# Reading a nanobody interface with small, acid-soluble spore protein I

The target was small, acid-soluble spore protein I from Paenibacillus, or possibly one domain of it: MILSLRQAIIQRVHDKSAEELIDVINDSIGGDDKALPGLGVLFELIWEHSGHEEQISMAATLKSHLDSGAK

The starting binder was a 122-residue nanobody: QVQLVETGGGLVQPGGSLRLSCTASGYSGDFYRSNWVRQAPGKGLEWLSGISRRGEFTYYVDSVKGRFTISRDNAKNTLYLQMNSLQPDDTAVYFCARDATPTLFFGGEVYWGQGTQVTVSS

Predicted starting complex, target first:
Amino acid sequence: MILSLRQAIIQRVHDKSAEELIDVINDSIGGDDKALPGLGVLFELIWEHSGHEEQISMAATLKSHLDSGAK
Amino acid sequence: QVQLVETGGGLVQPGGSLRLSCTASGYSGDFYRSNWVRQAPGKGLEWLSGISRRGEFTYYVDSVKGRFTISRDNAKNTLYLQMNSLQPDDTAVYFCARDATPTLFFGGEVYWGQGTQVTVSS
Repeated sequence: MILSLRQAIIQRVHDKSAEELIDVINDSIGGDDKALPGLGVLFELIWEHSGHEEQISMAATLKSHLDSGAK
Repeated sequence: QVQLVETGGGLVQPGGSLRLSCTASGYSGDFYRSNWVRQAPGKGLEWLSGISRRGEFTYYVDSVKGRFTISRDNAKNTLYLQMNSLQPDDTAVYFCARDATPTLFFGGEVYWGQGTQVTVSS
């Protein structure tokens, strides 16, 4: 057993191209909740390696979605 | 009880074609990434092809690219392999292997079929 979730997820995907990473993410979307921690690791990596403007854009997308679902 | 059953194997002449099907029963959930794998006599398992959960992405080992086509029909819970231009070294037992859980989940289940024999011989 790998020691941490972060290390395990990175090991699972480290050899994948960007196109293959899209496949991995799509595989998990709308599926079993057991994949959500892994998606969380991937999002953390994306966030930590994004610039400030990209982070603002991602947050804006999330906020827009949350506002459209609220009544 | 989850069961995967492969059909469509048989004896074919070199250059011929076969279409394999893998049908699931006893399973009410979705399958995720799905694959075809073969085992030639006296050899280990060889991964051939994979398909994403929704069919957007397909993957092939170089030796079958252009000859084999993987597809799936999620409404019928069925996986397919169209095999063209078959040659004697394609002779093997062909297995489907379907993930019951997403790629990002650890400890997930993979279901295997019992296999179907494909024999390419003149």

The site was mostly helical, with a loop from target Ile29 to Asp32. It offered acidic residues, including Asp23 and Asp27, the basic Arg12 and Lys34, and a hydrophobic patch around Ile9, Val24, Leu39 and Leu42. All three binder CDRs touched the target. Numbering runs sequentially along each chain and follows no antibody scheme.

All structures and binding outcomes here were computed, and none was measured in the lab. Each round mutated the best design so far, called the parent.

## Round 1: F57Y

Binder Phe57, in CDR2, lay against target Glu19, Ile22 and Asp23. The F57Y variant was predicted to bind less tightly than the parent. It could not be placed reliably, so a poor fit for the added hydroxyl was only an inference.

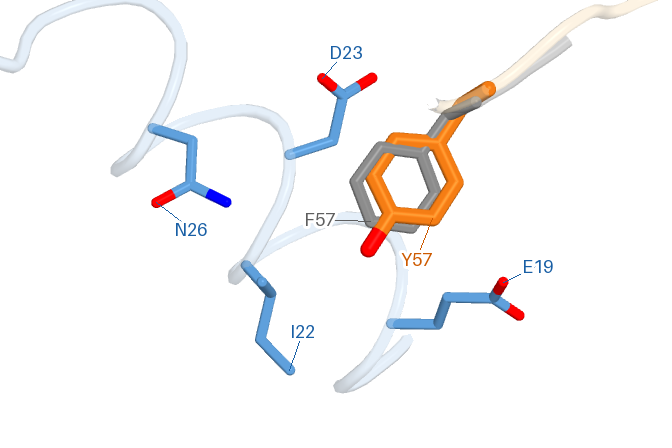
F57Y, with the old side chain in gray, the new one in orange, and target Glu19, Ile22, Asp23 and Asn26 in blue. Here and below, any dashes link polar atoms that lie close in one sampled model; the text follows the consensus of the predictions, so the two can differ.

## Round 2: R33L

Binder Arg33, in CDR1, formed a salt bridge with target Asp23. With R33L in place, modelled engagement was worse than the parent's. No dependable structure emerged, but leucine cannot pair with a carboxylate, making the lost bridge a likely cause.

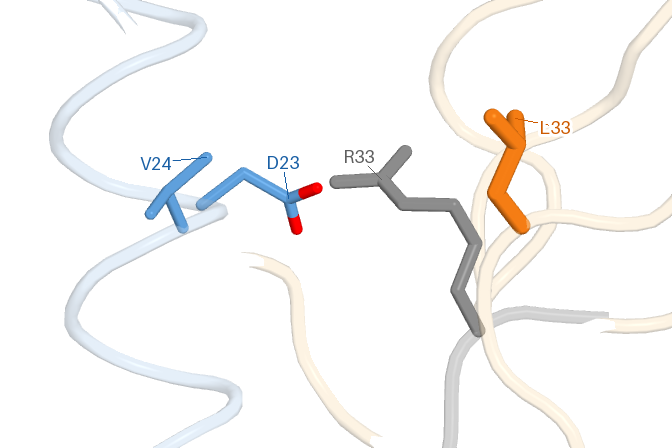
R33L beside target Asp23 and Val24.

## Round 3: E56T and F106Y

Binder Glu56, in CDR2, hydrogen-bonded to target Asn26, while Phe106, in CDR3, rested on target Ala8, Ile9 and Arg12. By prediction, the double variant probably bound worse than the parent. Its position was uncertain, and either threonine's shorter reach or tyrosine's extra hydroxyl could have been responsible.

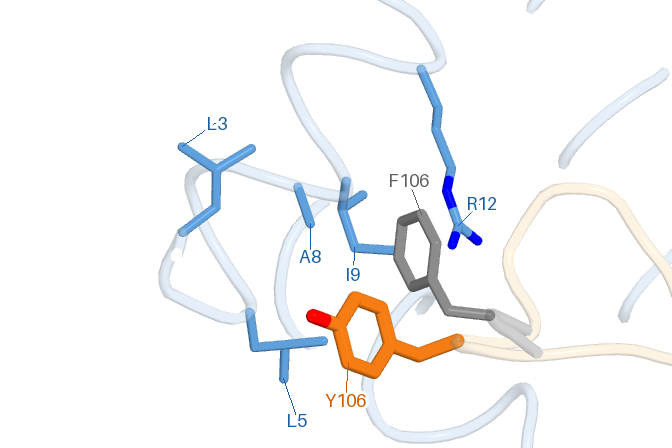
F106Y near target Leu5, Ala8, Ile9 and Arg12.

## Round 4: F57R and F105Y

Binder Phe57 covered target Glu19, Ile22 and Asp23, and Phe105, in CDR3, leaned on target Lys34. The mutant was expected to bind less avidly than the parent, and no clear binding mode appeared. Arginine might have been a poor substitute for ring packing despite the nearby acids, but the two effects were not separated.

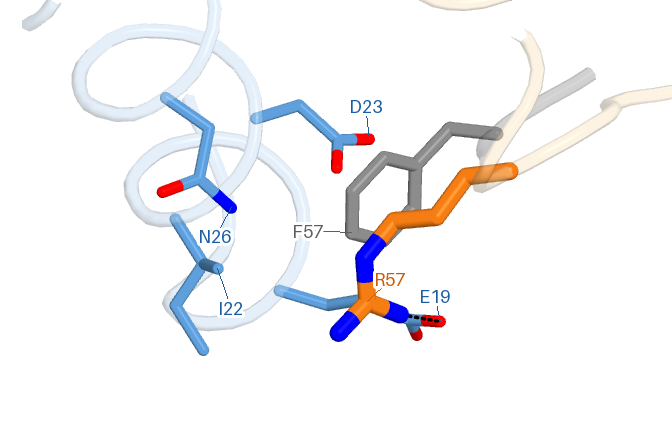
F57R facing target Glu19, Ile22, Asp23 and Asn26.

## Round 5: R53L and T103N

Binder Arg53, in CDR2, lay on target Asp27 and hydrogen-bonded to the backbone of Asp27 and Ile29. Binder Thr103, in CDR3, touched target Val24 and hydrogen-bonded to Arg12 and Asp27. This variant was predicted to bind less tightly than the parent. Both mutations altered hydrogen-bonding residues, and the modelled complex was too uncertain to show which mattered.

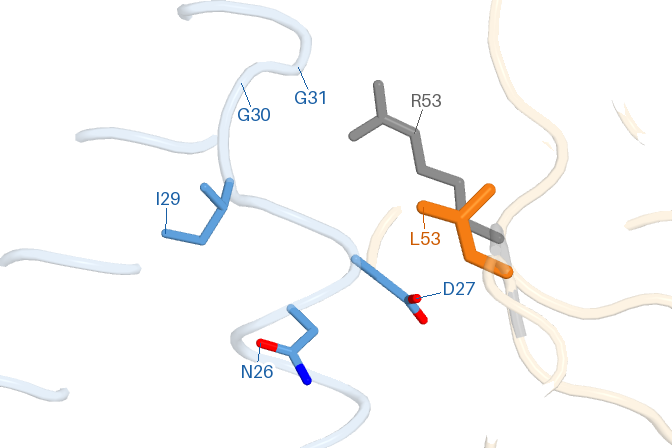
R53L beside target Asn26, Asp27, Ile29 and Gly30.

## Round 6: T103G

Binder Thr103 used its backbone to bond with target Arg12 and Asp27, and its side chain to meet Val24 and bond again with Asp27. With T103G in place, the target was engaged worse than by the parent, according to the computation. The geometry remained unresolved. Glycine removed the side chain and may also have loosened the loop.

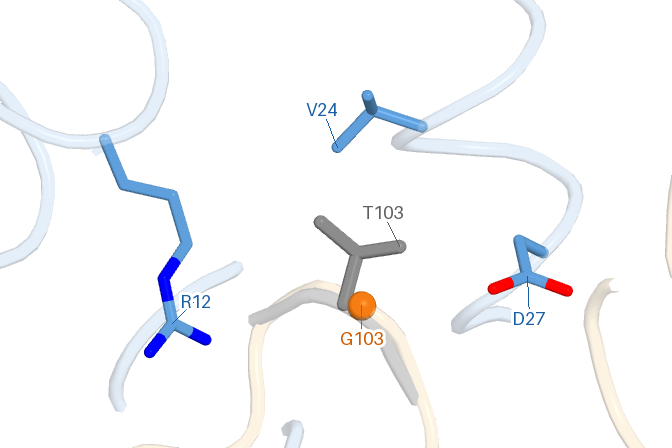
T103G among target Arg12, Val24 and Asp27.

## Round 7: R53L

Here binder Arg53, which held the target backbone at Asp27 and Ile29, was mutated alone. The R53L variant probably bound worse than the parent, as modelled, and had no trustworthy orientation. Leucine's side chain cannot donate hydrogen bonds to backbone carbonyls, a plausible cost here and in round 5.

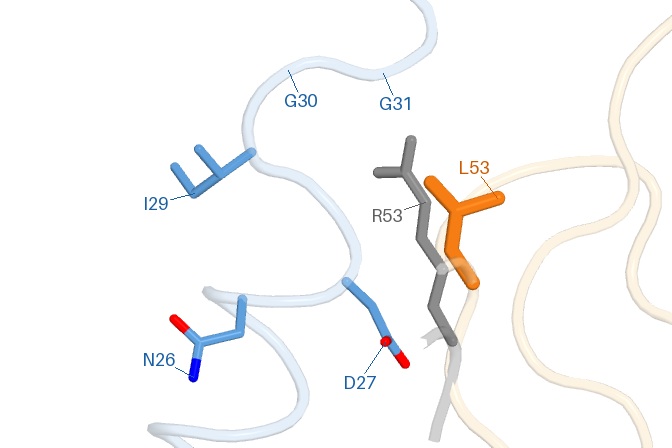
R53L with target Asp27, Ile29, Gly30 and Gly31.

## Round 8: L104W

Binder Leu104, in CDR3, nestled among target Ile9, Val24, Gly38, Leu39 and Leu42. The L104W mutant was expected to bind less avidly than the parent. No convincing complex formed in the model, perhaps because the rigid indole was too large for this patch. The starting design remained the parent.

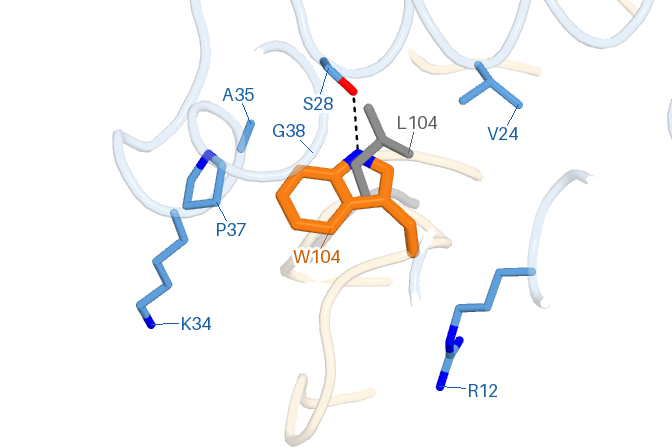
L104W near target Val24, Ser28, Ala35 and Gly38.

## Round 9: F105R

Binder Phe105 touched only target Lys34. The F105R variant was predicted to bind more tightly than the parent, and was carried forward.

Arg105 kept the Lys34 contact, added packing and a salt bridge with target Asp32, and made a backbone hydrogen bond to target Arg12. A long polar side chain apparently suited this charged surface well enough to outweigh the like charge on Lys34.

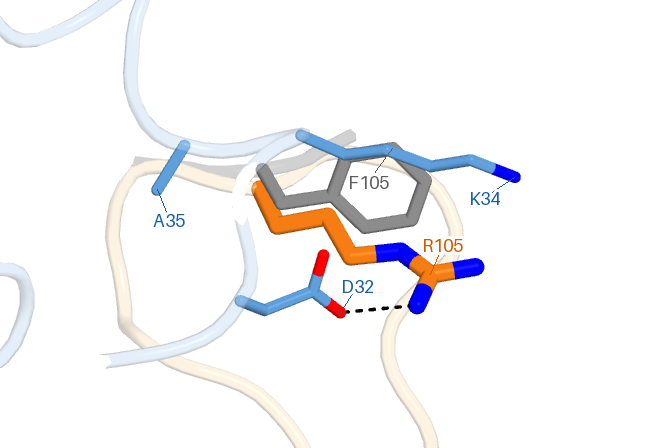
F105R beside target Asp32, Lys34 and Ala35.

## Round 10: P102A and R105Q

Binder Pro102, in CDR3, sat against target Asp27, Asp32 and Ala35, while Arg105 paired with Asp32 close to Lys34. With both mutations in place, predicted engagement was better than the parent's, and this design became the new parent.

Ala102 touched only Asp27. Gln105 lost the salt bridge but kept the packing and the backbone bond to target Arg12. Relief of repulsion from Lys34 may have helped, as might a backbone freed of proline's ring, but neither mutation was tested alone.

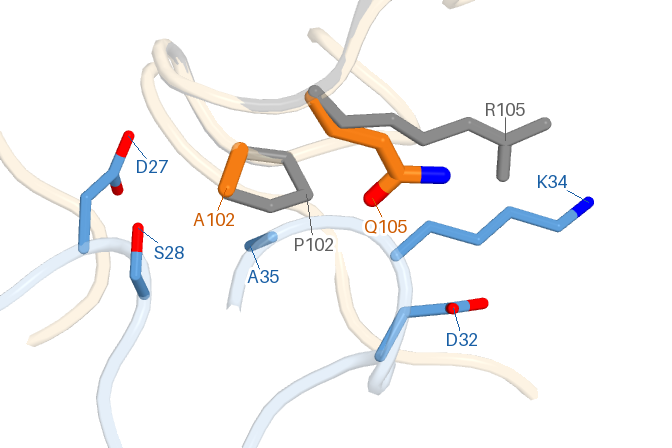
R105Q and P102A with target Asp27, Asp32, Lys34 and Ala35.

## Round 11: R53E and F57W

Binder Arg53 now bonded to the target backbone at Asp27, Ile29 and Gly30, and Phe57 still covered target Glu19, Ile22 and Asp23. By prediction, the variant probably bound far worse than the parent. Its placement was unreliable. Glutamate could not donate arginine's hydrogen bonds and might have been repelled by Asp27, while tryptophan might have crowded the helix.

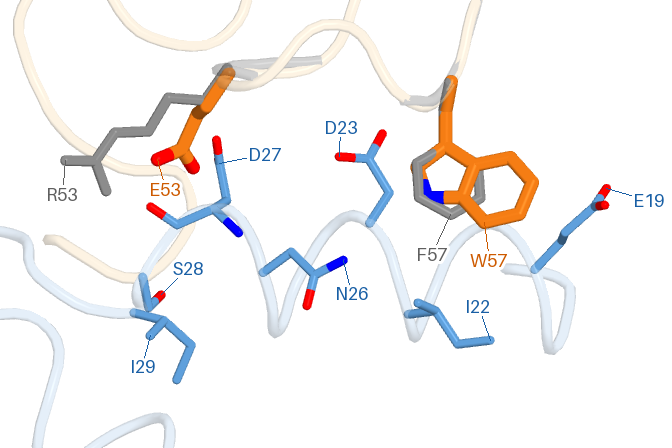
F57W and R53E, laid onto the earlier design's pose, near target Glu19, Ile22, Asp23, Asp27 and Ile29.

## Round 12: T103D and F106L

Binder Thr103 contacted target Arg12, Val24 and Asp27, and Phe106 lay on target Ala8, Ile9 and Arg12. The mutant was expected to bind more avidly than the parent, and both mutations were kept.

Asp103 retained the backbone bonds to Arg12 and Asp27 but left Val24, and Leu106 settled on target Leu5 and Ala8. Binder Gln105 traded target Asp32 for Ala35, and Ala102 lost Asp27. These contacts did not readily explain the gain, especially as Asp103 pressed against the like-charged Asp27.

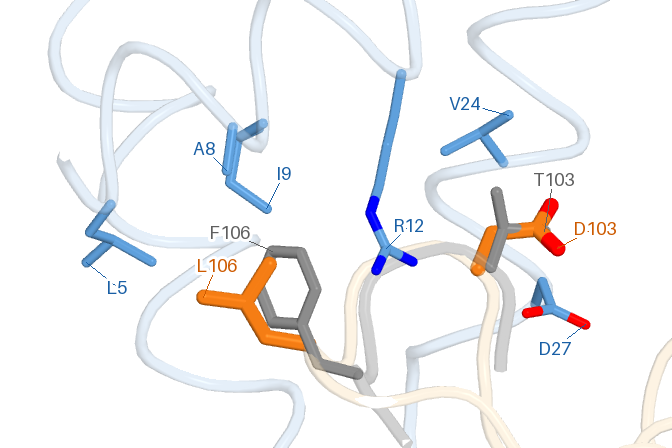
T103D and F106L with target Leu5, Ala8, Arg12, Val24 and Asp27.

## Round 13: T101Y and Q105Y

Binder Thr101, in CDR3, had no lasting contact with the target. Gln105 touched target Lys34 and Ala35 and made a backbone bond to Arg12. The variant was predicted to bind far less tightly than the parent.

Tyr101 found no steady partner, Tyr105 kept only Lys34, and binder Leu106 shifted from target Leu5 to Ile9. The losses at 105 offered one explanation, though a bulky residue at 101 could also have disturbed the loop.

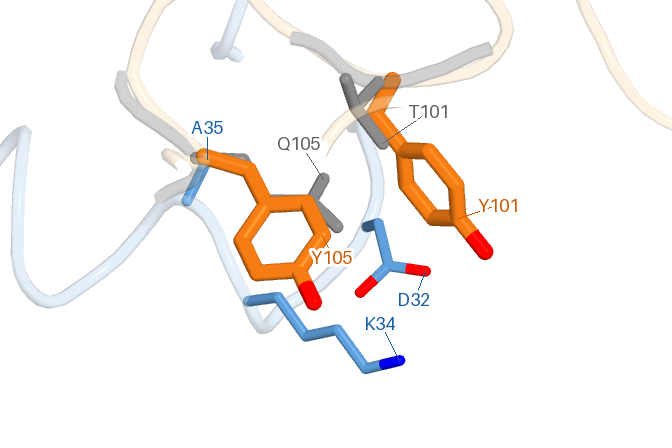
Q105Y and T101Y with target Asp32, Lys34 and Ala35.

## Round 14: G108D

Binder Gly108, in CDR3, only grazed target Arg12. With G108D in place, the target was engaged better in the model, and this variant replaced the parent.

Asp108 formed a salt bridge with Arg12, the likeliest source of the gain. Nearby, binder Leu104 added a backbone bond to target Ser28, Leu106 reached Arg12, and Gln105 regained target Asp32 while losing its backbone bond to Arg12.

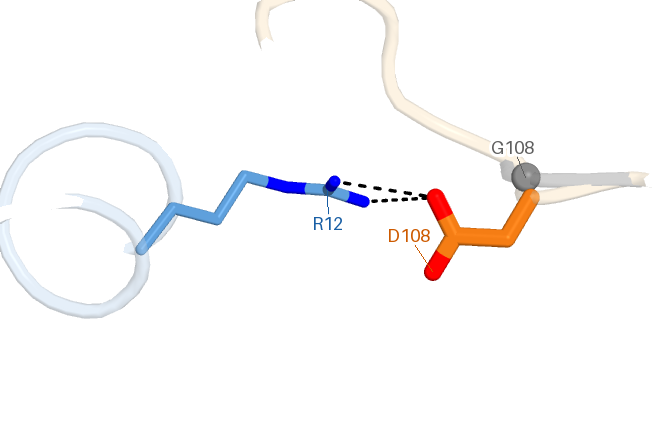
G108D next to target Arg12.

## Round 15: F57Y and D103T

Binder Phe57 rested on target Glu19, Ile22 and Asp23, while Asp103 made backbone bonds to target Arg12 and Asp27. The computation indicated that this variant probably bound far worse than the parent.

Tyr57 lost Ile22, and Thr103 recovered target Val24 but lost Asp27. Binder Arg53 gained a backbone bond to Asp27, but Ala102 left target Ser28, and Leu104 lost its Ser28 bond and Ile9 contact. Because F57Y had already fared poorly alone, the drop did not establish a preference for aspartate at 103.

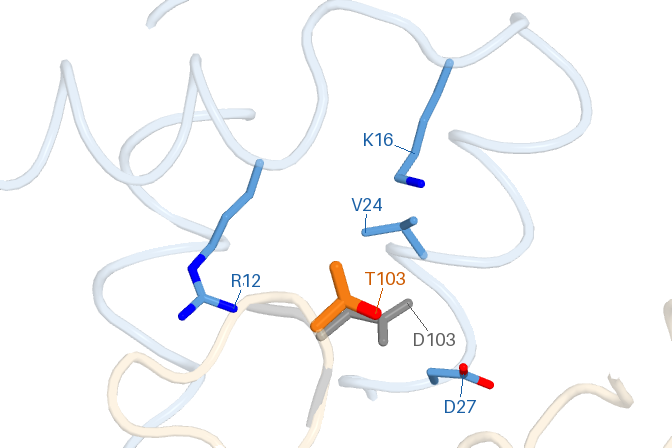
D103T among target Arg12, Lys16, Val24 and Asp27.

## Round 16: L104M

Binder Leu104 contacted target Ile9, Val24, Ser28, Gly38, Leu39 and Leu42. The L104M mutant was expected to bind about as well as the parent, which was retained.

Met104 reproduced those contacts and the backbone bond to Ser28. Binder Tyr32 also reached target Gly31, and Gln105 bonded to target Arg12, with no evident benefit. Flexible methionine presumably fitted a space that tryptophan could not.

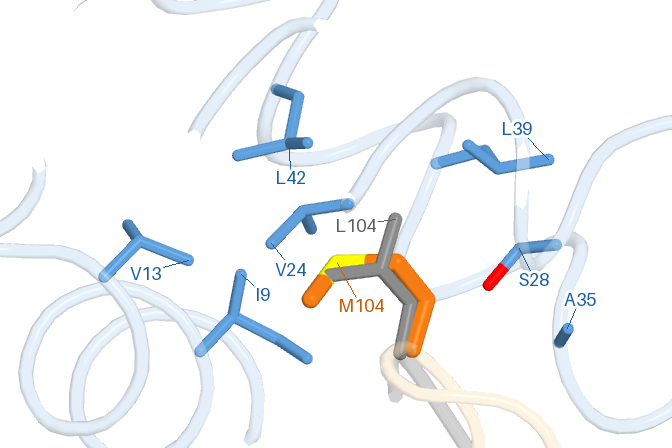
L104M among target Ile9, Val24, Ser28, Leu39 and Leu42.

## Round 17: Q105Y and D108A

Binder Gln105 lay against target Asp32, Lys34 and Ala35, and Asp108 paired with target Arg12. The variant was predicted to bind less tightly than the parent.

Tyr105 packed only against Lys34, though its backbone bonded to Arg12, and Ala108 made no stable contact. Binder Leu104 lost its bond to target Ser28, and Leu106 exchanged Arg12 for Ile9. The missing salt bridge probably contributed, but its cost could not be separated from tyrosine's.

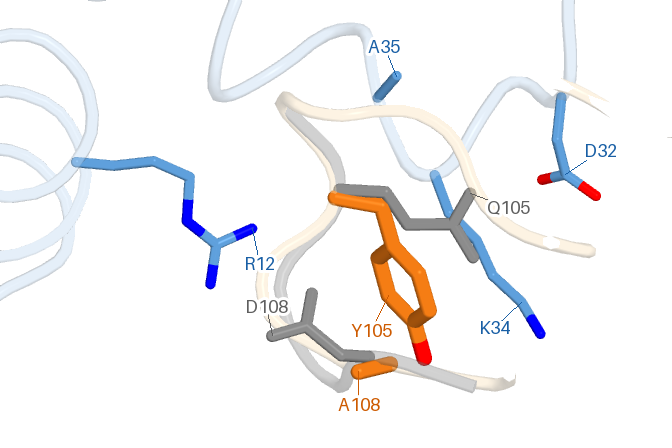
Q105Y and D108A with target Arg12, Asp32, Lys34 and Ala35.

## Round 18: L106D

Binder Leu106 leaned on target Ala8 and Arg12. With L106D in place, predicted engagement was worse than the parent's.

Asp106 merely brushed target Arg12 and Lys34. Binder Gln105 regained its backbone bond to Arg12, but Asp108 lost its salt bridge. A second carboxylate near Arg12 seemed to sacrifice nonpolar packing and disrupt the existing ion pair.

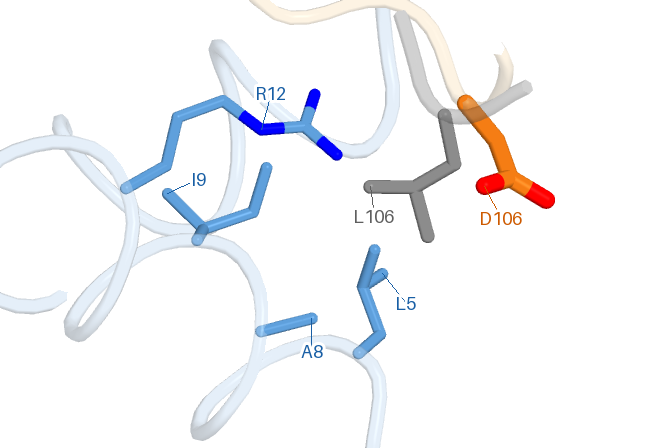
L106D near target Leu5, Ala8, Ile9 and Arg12.

## The final design and what the target wants

The best design was the one from round 14, predicted to bind far better than the start. It carried P102A, T103D, F105Q, F106L and G108D, all in CDR3.

Its sequence was: QVQLVETGGGLVQPGGSLRLSCTASGYSGDFYRSNWVRQAPGKGLEWLSGISRRGEFTYYVDSVKGRFTISRDNAKNTLYLQMNSLQPDDTAVYFCARDATADLQLGDEVYWGQGTQVTVSS

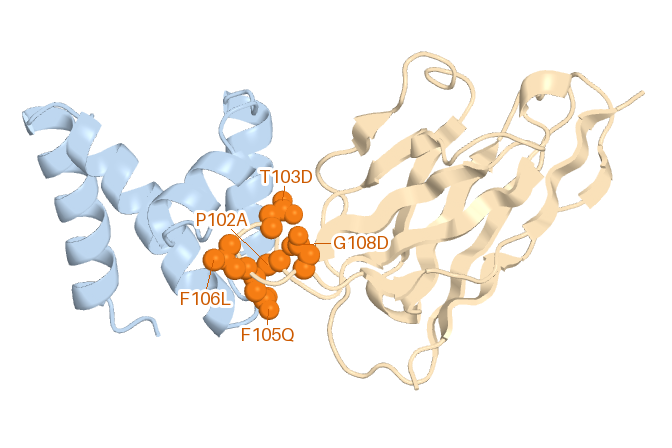
The whole final complex, with the target in pale blue, the binder in pale orange, and side chains that differ from the start as orange spheres.

In the binder's CDR1 and CDR2, the predictions favored Arg33 opposite target Asp23, Arg53 donating hydrogen bonds to the target backbone, and Phe57 against target Ile22 and its acidic neighbors. Each gave a poorer predicted binder when replaced alone. Binder Tyr32, Arg54, Glu56 and Tyr59 supplied further hydrogen bonds but were never tested individually.

In CDR3, they favored leucine or methionine at 104 for the hydrophobic patch, a long polar residue such as glutamine or arginine at 105, and aspartate at 108 to pair with target Arg12. Position 106 appeared to need a nonpolar side chain, and 103 fared better with threonine than with glycine. Ala102, Asp103, Gln105 and Leu106 all arrived in paired mutations, so their individual contributions remained uncertain.

The predictions argued against leucine at 33 or 53, tyrosine at 57, glycine at 103, tryptophan at 104 and aspartate at 106. Tyrosine at 105 also appeared only in poorer variants, although always alongside another mutation. Overall, they favored a medium-sized hydrophobic anchor, flanked by polar and charged groups matched to particular partners on the target.